# A nanobody against a bacterial plasmid stabilization protein

The nanobody covers a mostly helical surface of its target, a bacterial plasmid stabilization protein, where exposed hydrophobic side chains lie among charged ones. All structures and binding outcomes here come from computational prediction, and none from an assay.

Target sequence: MRAKPVIPTRLARQDVEDEVTHYLVDEGSEQAALGFIAEIEQAYERLSKHPNIGSPRYAYELGIPDLRSWPLDRYPHLIFYIERDAHVEVWRVLNGKRDIPAWLESNDDETH

Starting binder sequence: QLQLVESGGGLVQAGGSMRLSCAASGTFLYPVYGWHRQAPGKQRELVARIFAKITKYDDSVKGRFTISRDNTKNTVYLQMNSLKVEDTAVYYCAASDSIRDILVDGDFDYWGQGTQVTVSS

The predicted pose of the binder on its target:
């Protein structure tokens, strides 16, 4: 199976950077920040090779066709993504314990 | 892979200002960028580094130099104010794909070719 490059949107890149900053600054935990980015990179590699493994749960609830989500292992975050013809487009990386539907309803910039 | 190209160096009088630019081409998802400098006969030293909104500076440049990043252009800047003769050096842009390099001084993996900054008295 041919791997597709993972390309995060600007908002998805910002999501990851904000969480790393949170772990480093707000929690003062270098180990949590390093672990988080390592899990993100490992998840991107898996999705690059197997983009169909994510859950379509939020696609139907929020009316966004082809949206899938993939959970991190040791962190509560979900990677939200869509498989495109030539790449995997990561839309957001969100803490799953927060109100995900409110985020999706409030976001007008789906194509950034 | 990642390519880094510095620009903006040159000759400047002491007390003056100069801005260096580093254009990055290629794909790092979550890079740490740094500026280093090497004066003649001295070892290369870290000047500043940036990850997202987190910046760190060598004590010799704090308050005078500012590292910044343009999120839309894949470009890193070093604004140098109140320049001194001892700031004379070749300045290098560097990048790493490990956030550990914002935490401690480490060897960056990718380097530009350098740009000369000469501060005259």
């Amino acid at each position: 199976m041919r791997a597709k490059p993972v390309i995060p949107t600007r908002l998805a890149r910002q999501d990851v950077e904000d969480e790393v900053t949170h772990y480093l600054v707000d929690e003062g935990s270098e180990q949590a920040a390093l672990g988080f980015i390592a899990e993100i990179e490992q998840a991107y590699e898996r999705l690059s090779k197997h983009p169909n493994i994510g859950s379509p749960r939020y696609a139907y609830e929020l009316g966004i066709p082809d949206l899938r989500s993939w959970p991190l292992d040791r962190y509560p975050h979900l990677i939200f993504y869509i498989e495109r013809d030539a790449h995997v487009e990561v839309w957001r990386v969100l803490n799953g314990k927060r109100d995900i539907p409110a985020w999706l309803e409030s976001n007008d910039d789906e194509t950034h | 892979q990642l390519q880094l190209v510095e620009s903006g160096g040159g000759l400047v009088q002491a007390g003056g200002s100069m801005r260096l630019s580093c254009a990055a081409s290629g794909t790092f998802l979550y890079p740490v960028y740094g500026w280093h400098r090497q004066a003649p006969g001295k070892q290369r030293e870290l000047v500043a580094r940036i990850f997202a909104k987190i910046t760190k500076y060598d004590d010799s440049v704090k308050g005078r130099f500012t590292i910044s990043r343009d999120n839309t252009k894949n470009t890193v800047y070093l604004q140098m104010n109140s320049l001194k003769v001892e700031d004379t050096a070749v300045y290098y842009c560097a990048a790493s794909d490990s956030i550990r390099d914002i935490l401690v001084d480490g060897d960056f993996d990718y380097w530009g070719q350098g740009t000369q900054v000469t501060v005259s008295s």

Residues are numbered sequentially along each chain, not by an antibody scheme. All three binding loops meet the target: CDR1 through L29 and Y30, CDR2 through F51, A52 and I54, and CDR3 through I99, R100 and L103. Each variant is made from, and compared with, the best design so far, called the parent sequence.

## I54->D and R100->K

Binder I54 rests against target T21 and L24, and binder R100 against target L34. The variant with I54->D and R100->K is predicted to lose affinity and is set aside.

D54 only grazes target L24 and V25, while K100 keeps target L34 and adds a salt bridge to E41. Placing a charge beside hydrophobic residues may cost more than the bridge returns, though the two effects cannot be separated.

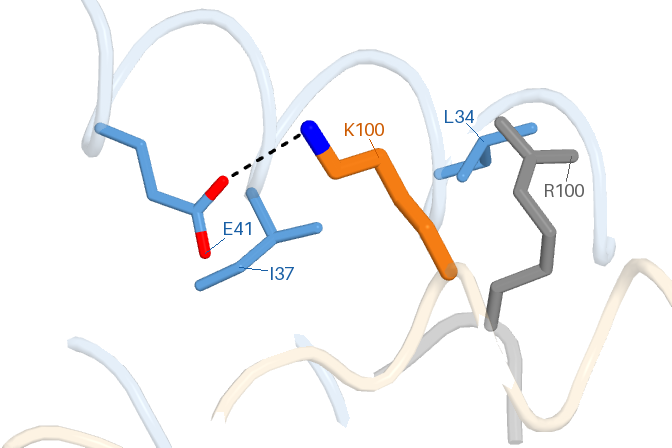
R100->K near target L34, I37 and E41, with the old binder laid onto the new pose, the old side chain gray, the new one orange and target residues blue. Only one of the repeated predictions is pictured each time, with dashes for its possible hydrogen bonds; only those that persist from model to model count as bonds in the text.

## I99->L

Binder I99 touches target A33, L34 and I37. Where I99->L is made, predicted affinity climbs, and the change enters the parent sequence.

L99 keeps only target L34, and binder L103 loses target L24, but binder Y30 gains target E17 and binder I54 gains target V25. Moving the side chain's branch point may let the other loops settle better.

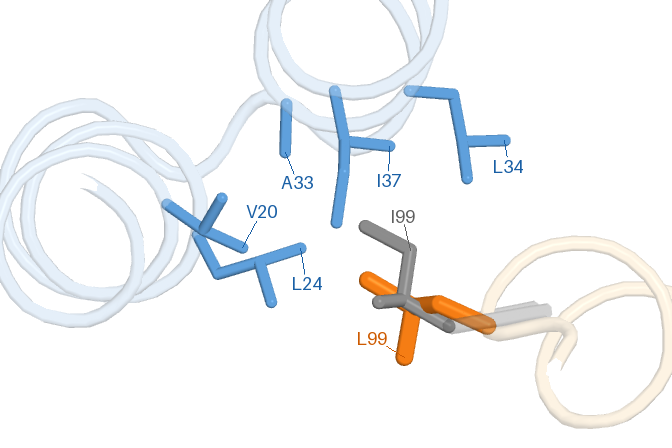
I99->L near target V20, L24, A33, L34 and I37.

## L29->D and L103->I

Binder L29 lies against target P8 and Y44, and binder L103 against target E30 and L34. Following L29->D and L103->I, the binder is expected to bind less tightly, so the parent sequence stays.

The binder shifts. D29 trades its packing for a salt bridge with target R13, I103 adds target L24 and A33, and binder Y30 loses target V16, E17 and I37. Disturbed CDR1 packing is a plausible cause, but neither change is isolated.

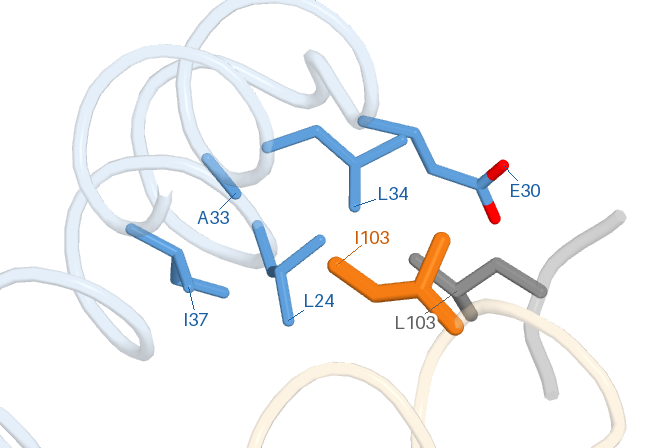
L103->I near target L24, E30, A33 and L34.

## F51->Y and L99->M

Binder F51 contacts target V20, and binder L99 contacts target L34. Modeling suggests that, upon F51->Y and L99->M, the binder loses much of its affinity, and the pair is dropped.

No reliable bound arrangement emerges. The added hydroxyl or the more flexible methionine could be responsible.

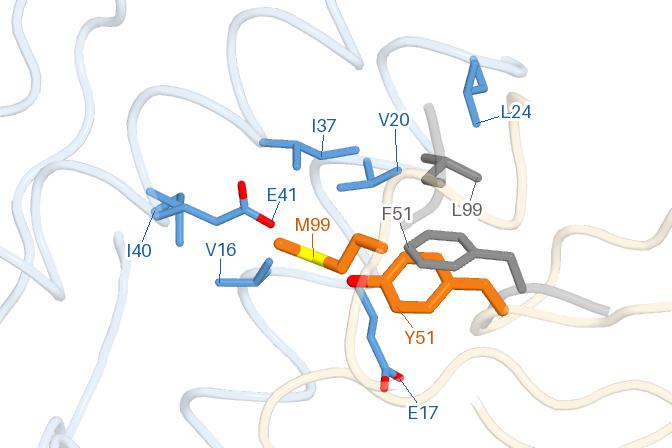
F51->Y and L99->M near target V16, V20, L24 and I37.

## L99->F and L103->Y

Binder L99 and L103 share target L34, and L103 also meets target E30. With L99->F and L103->Y in place, computed binding is far weaker than for the parent sequence, which is retained.

F99 spreads over target V20, L24, L34 and I37, and Y103 keeps the leucine's partners. However, binder Y30 loses target E17 and binder I54 loses target V25, suggesting that the added bulk unsettles the other loops.

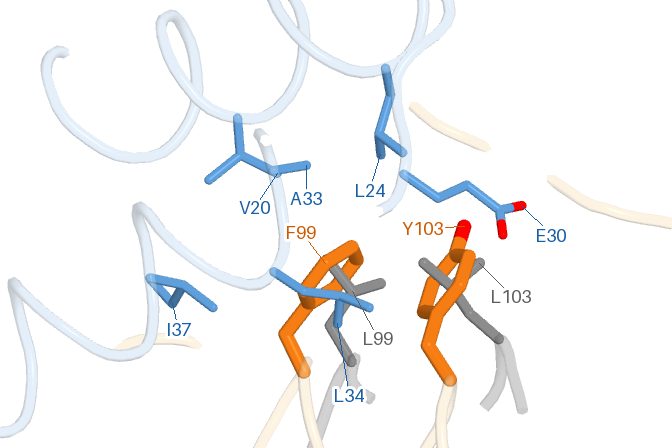
L99->F and L103->Y near target V20, L24, E30, L34 and I37.

## L29->K

Binder L29 covers the rings of target P8 and Y44. L29->K is expected to weaken the complex greatly and is not kept.

The variant cannot be placed on the target with confidence. A charged, flexible lysine probably substitutes poorly for leucine against these rings.

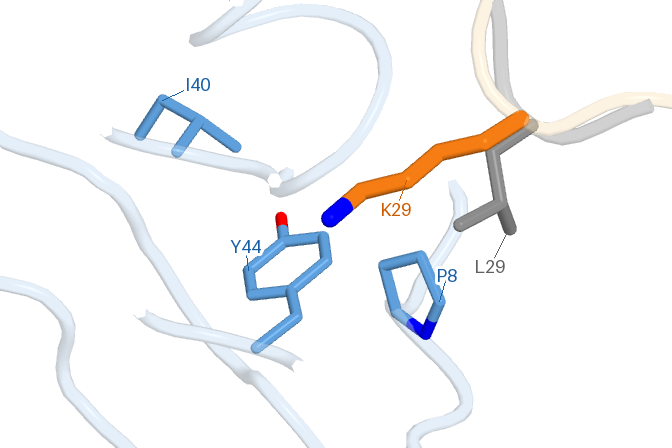
L29->K, with the variant laid onto the earlier design's pose, near target P8, I40 and Y44.

## L29->V and I54->W

Binder L29 touches target P8 and Y44, while binder I54 spans target T21, L24 and V25. The variant with L29->V and I54->W loses predicted affinity and is discarded.

In a shifted pose, V29 meets target P8 and R13 but misses Y44, and W54 gives up target T21. Valine may be too short, tryptophan too large, or both.

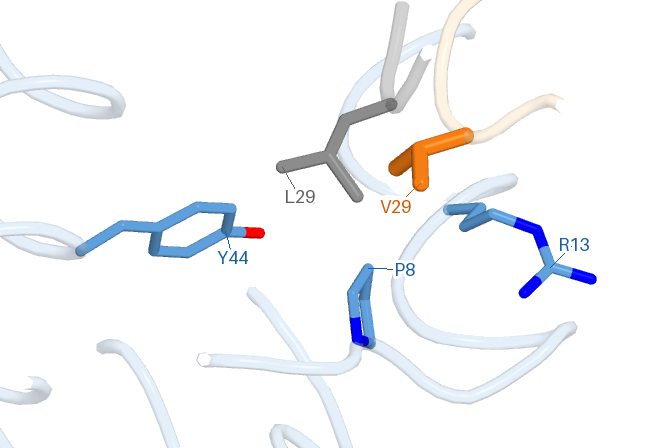
L29->V near target P8, R13 and Y44.

## L29->I, I54->T and L103->G

Binder L29 sits on target P8 and Y44, binder I54 on target T21, L24 and V25, and binder L103 on target E30 and L34. Where L29->I, I54->T and L103->G are made, modeled affinity falls steeply, and the parent sequence stands.

No dependable complex is predicted. Reshaping or removing hydrophobic surface in every loop at once may leave too little to hold the binder.

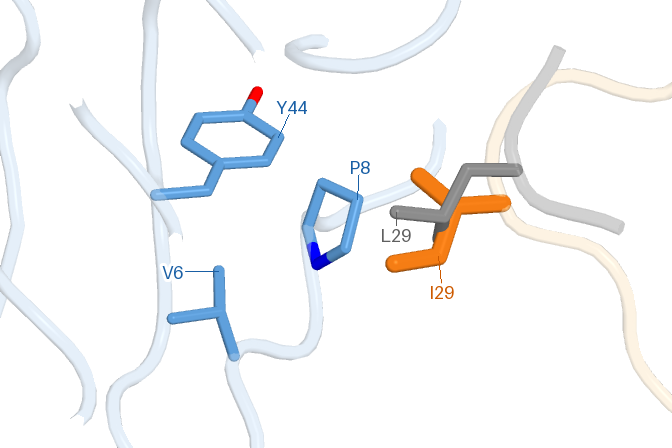
L29->I near target V6, P8 and Y44.

## K53->N and L103->Y

Binder K53 has no persistent target contact, whereas binder L103 meets target E30 and L34. Following K53->N and L103->Y, the binder is predicted to bind far less tightly, and neither change is kept.

Its placement is uncertain. Tyrosine at 103 again accompanies a large loss, hinting at excess bulk, but it has a companion change both times.

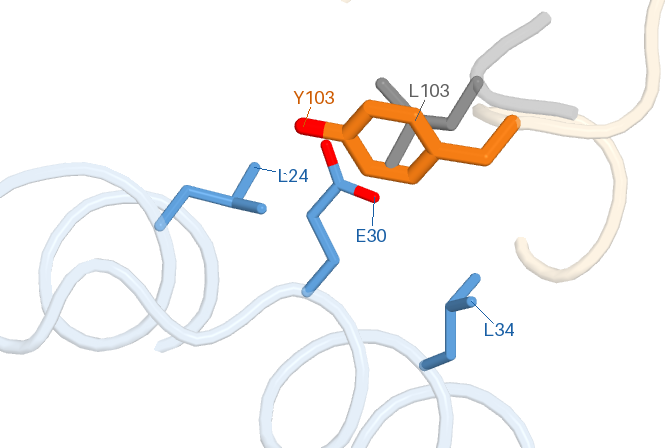
L103->Y near target L24, E30 and L34.

## L29->F and I54->L

Binder L29 contacts target P8 and Y44, and binder I54 contacts target T21, L24 and V25. Modeling suggests that L29->F with I54->L lowers affinity, so the variant is set aside.

The binder moves, bringing F29 against target I7, P8 and R13 and away from Y44, while L54 loses target V25. Both changes preserve hydrophobicity, so shape probably matters too.

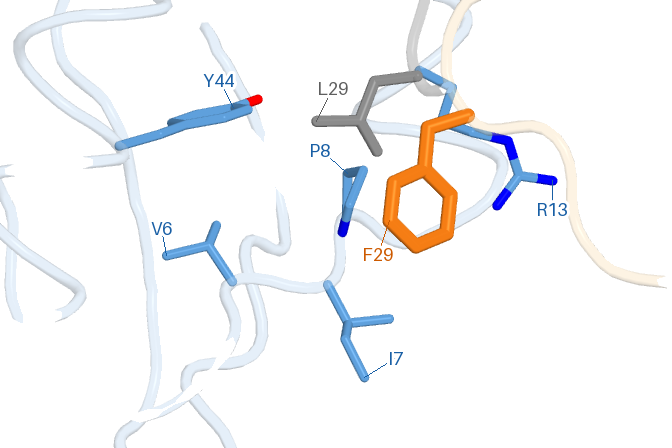
L29->F near target I7, P8, R13 and Y44.

## L29->P

Binder L29 links CDR1 to target P8 and Y44. With L29->P in place, predicted binding is much weaker than for the parent sequence, and leucine stays.

There is no trustworthy pose to inspect. Proline has less reach and constrains the backbone, which could also misplace the neighboring binder Y30.

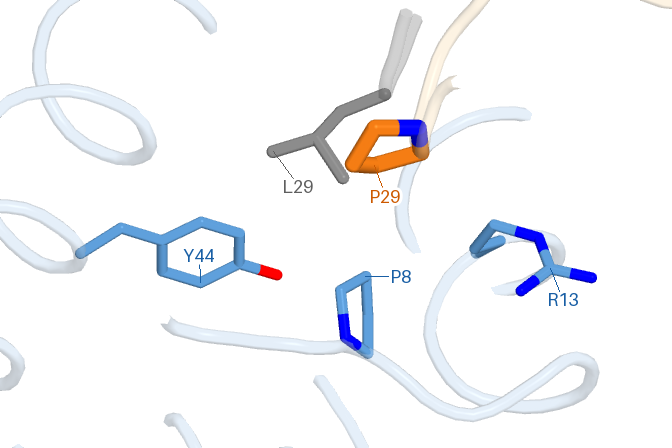
L29->P near target P8, R13 and Y44.

## F51->S

The ring of binder F51 lies on target V20. F51->S is expected to weaken the complex severely and is dropped.

S51 makes no lasting contact. Binder K53 gains a salt bridge with target D18, but binder L29 loses target Y44 and binder Y30 loses target E17 and I37. The ring apparently helps seat CDR1 as well as covering a hydrophobic spot.

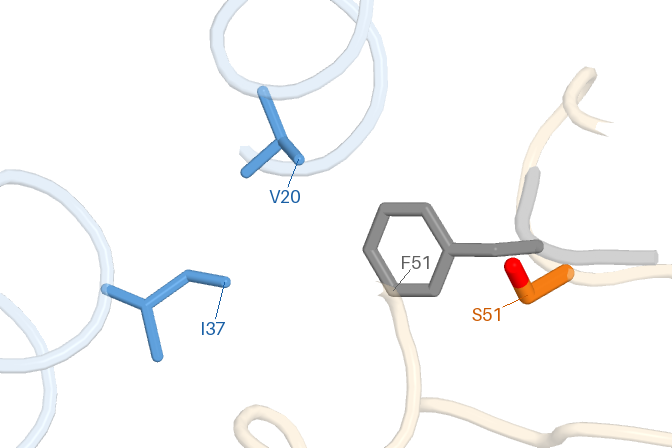
F51->S near target V20 and I37.

## I54->V and L103->I

Binder I54 touches target T21, L24 and V25, and binder L103 touches target E30 and L34. The variant with I54->V and L103->I gains predicted affinity and becomes the parent sequence.

V54 retains target T21 and L24, and I103 retains target E30 and L34, so the contacts do not explain the gain. Since L103->I is tolerated here, L29->D looks the likelier cause of their earlier joint loss.

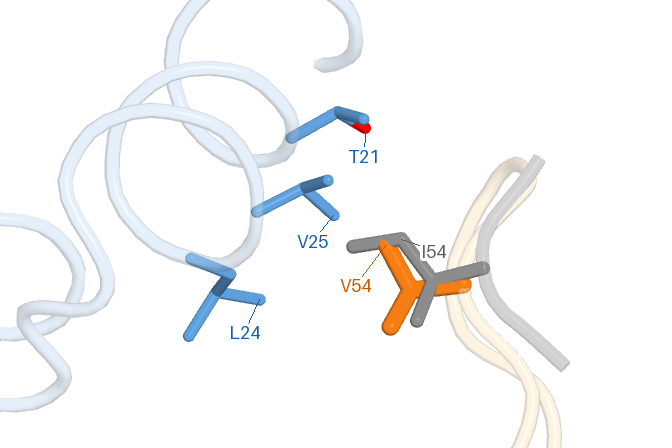
I54->V near target T21, L24 and V25.

## K53->R, I102->V and V104->R

Binder K53 only brushes target D18 and T21, and binder I102 and V104 have no stable target partners. Where K53->R, I102->V and V104->R are made, computed affinity climbs, and all three are carried forward.

R53 forms a salt bridge with target D18, R104 lies against target L34, and V102 still has no steady contact. Binder F51 also gains target I37. The arginines may extend the interface through charge pairing and side chain length, though no single change can be credited.

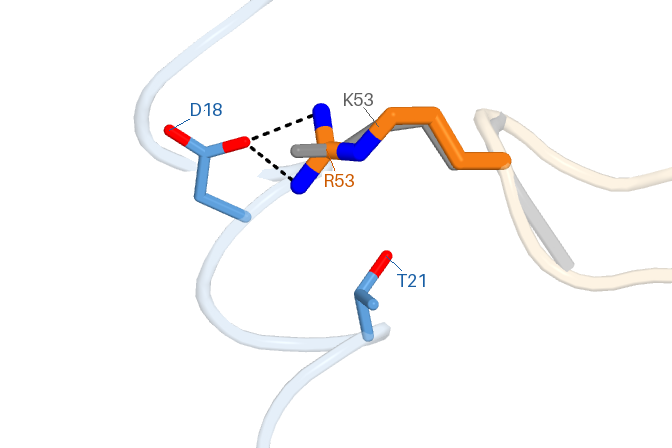
K53->R near target D18 and T21.

## A52->S

Binder A52 sits against target E17. Following A52->S, the binder is predicted to bind far less tightly, so alanine remains.

S52 still touches target E17, but binder L29 loses target Y44, and binder Y30 and F51 both lose target I37. Accommodating even a hydroxyl here may disturb packing across the interface.

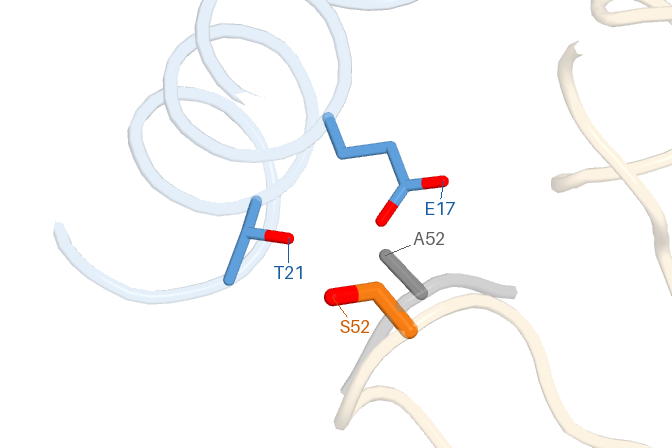
A52->S near target E17 and T21.

## L29->Y, F51->P and I103->M

Binder L29 meets target P8 and Y44, binder F51 meets target V20 and I37, and binder I103 meets target E30 and L34. Modeling suggests a large loss of affinity upon L29->Y, F51->P and I103->M, and none is kept.

The binder finds no well-defined position. Earlier single changes make 29 and 51 plausible sources of the loss.

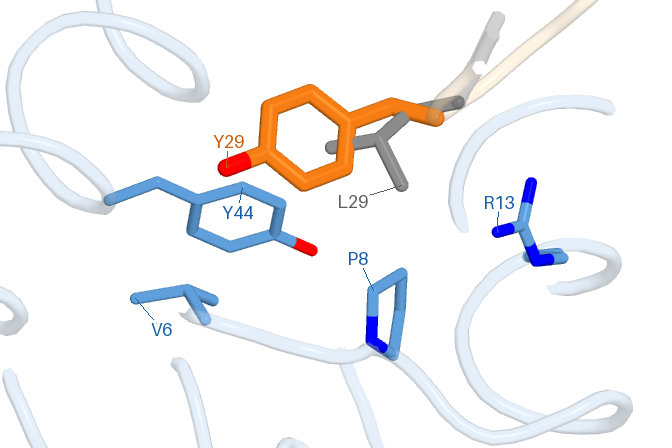
L29->Y near target V6, P8, R13 and Y44.

## F51->T

Binder F51 bridges target V20 and I37. With F51->T in place, modeled binding is far weaker than for the parent sequence, which keeps phenylalanine.

No convincing pose results. Like serine, threonine is probably too small and polar to cover this patch.

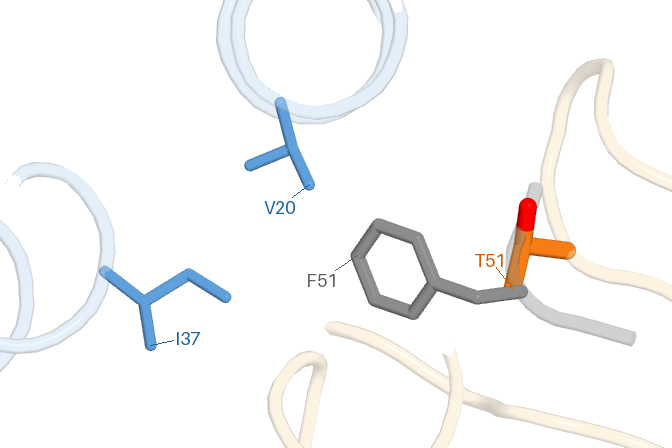
F51->T near target V20 and I37.

## A52->R and L99->Y

Binder A52 contacts target E17, and binder L99 contacts target L34. Together, A52->R and L99->Y are expected to weaken the complex greatly, and both are discarded.

The bound geometry is unresolved. Arginine would complement the charge of target E17, but either enlarged side chain may lack room.

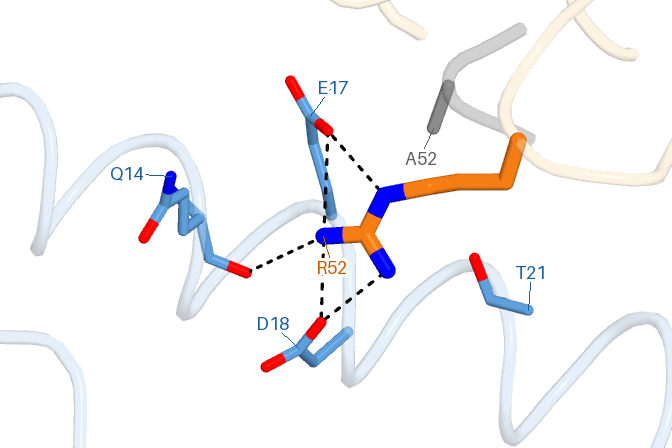
A52->R near target Q14, E17, D18 and T21.

## A52->Y and R104->W

Binder A52 rests on target E17, and binder R104 on target L34. The variant with A52->Y and R104->W loses much of its predicted affinity and is not adopted.

The model offers no reliable contacts. Crowding at 52 would fit the serine and arginine results, although tryptophan may contribute.

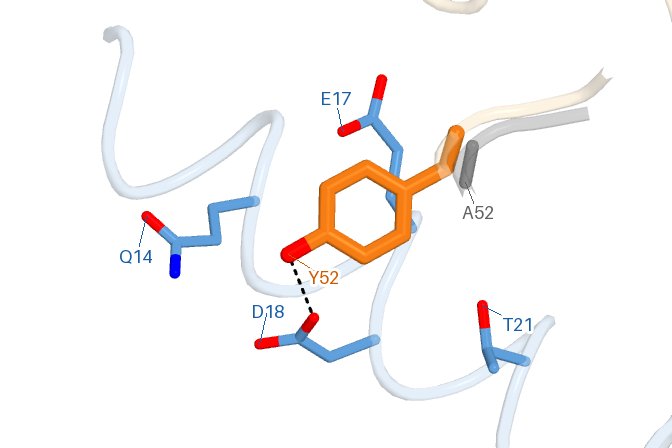
A52->Y near target Q14, E17, D18 and T21.

## The design with K53->R, I54->V, I99->L, I102->V, L103->I and V104->R

The best design overall carries these six changes. It is predicted to bind far more strongly than the starting binder, and its interface is modeled with confidence.

Final binder sequence: QLQLVESGGGLVQAGGSMRLSCAASGTFLYPVYGWHRQAPGKQRELVARIFARVTKYDDSVKGRFTISRDNTKNTVYLQMNSLKVEDTAVYYCAASDSLRDVIRDGDFDYWGQGTQVTVSS

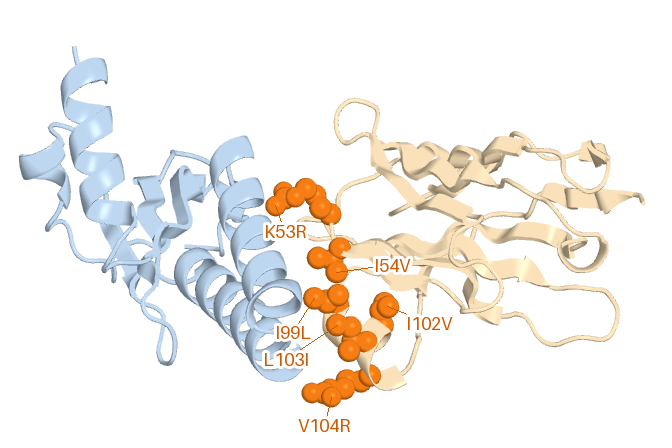
The whole final complex, with the target pale blue, the binder pale orange and side chains that differ from the start as orange spheres.

## What the target wants from a binder

In CDR1, the predictions favor leucine at 29, against target P8 and Y44. Every variant replacing it fares worse, although only lysine and proline are tested alone. Binder Y30 touches target R13, V16, E17 and I37 and hydrogen bonds to Y44. It appears central, but is never varied.

In CDR2, they favor phenylalanine at 51 over target V20 and I37, and a small alanine at 52 against target E17. Arginine at 53, paired with target D18, and a compact valine at 54, on target T21, L24 and V25 in the final complex, both belong to favored combinations.

In CDR3, they favor leucine at 99 and, alongside other changes, isoleucine at 103. These gather around target L34 with binder R100 and R104.

The predictions argue against charge or proline at 29, small polar residues at 51, anything larger than alanine at 52 and, on the evidence of combined changes, aromatic rings at 99 and 103. They favor modest adjustments of shape that preserve the existing hydrophobic packing, and a new salt bridge does not appear to compensate when that packing is lost.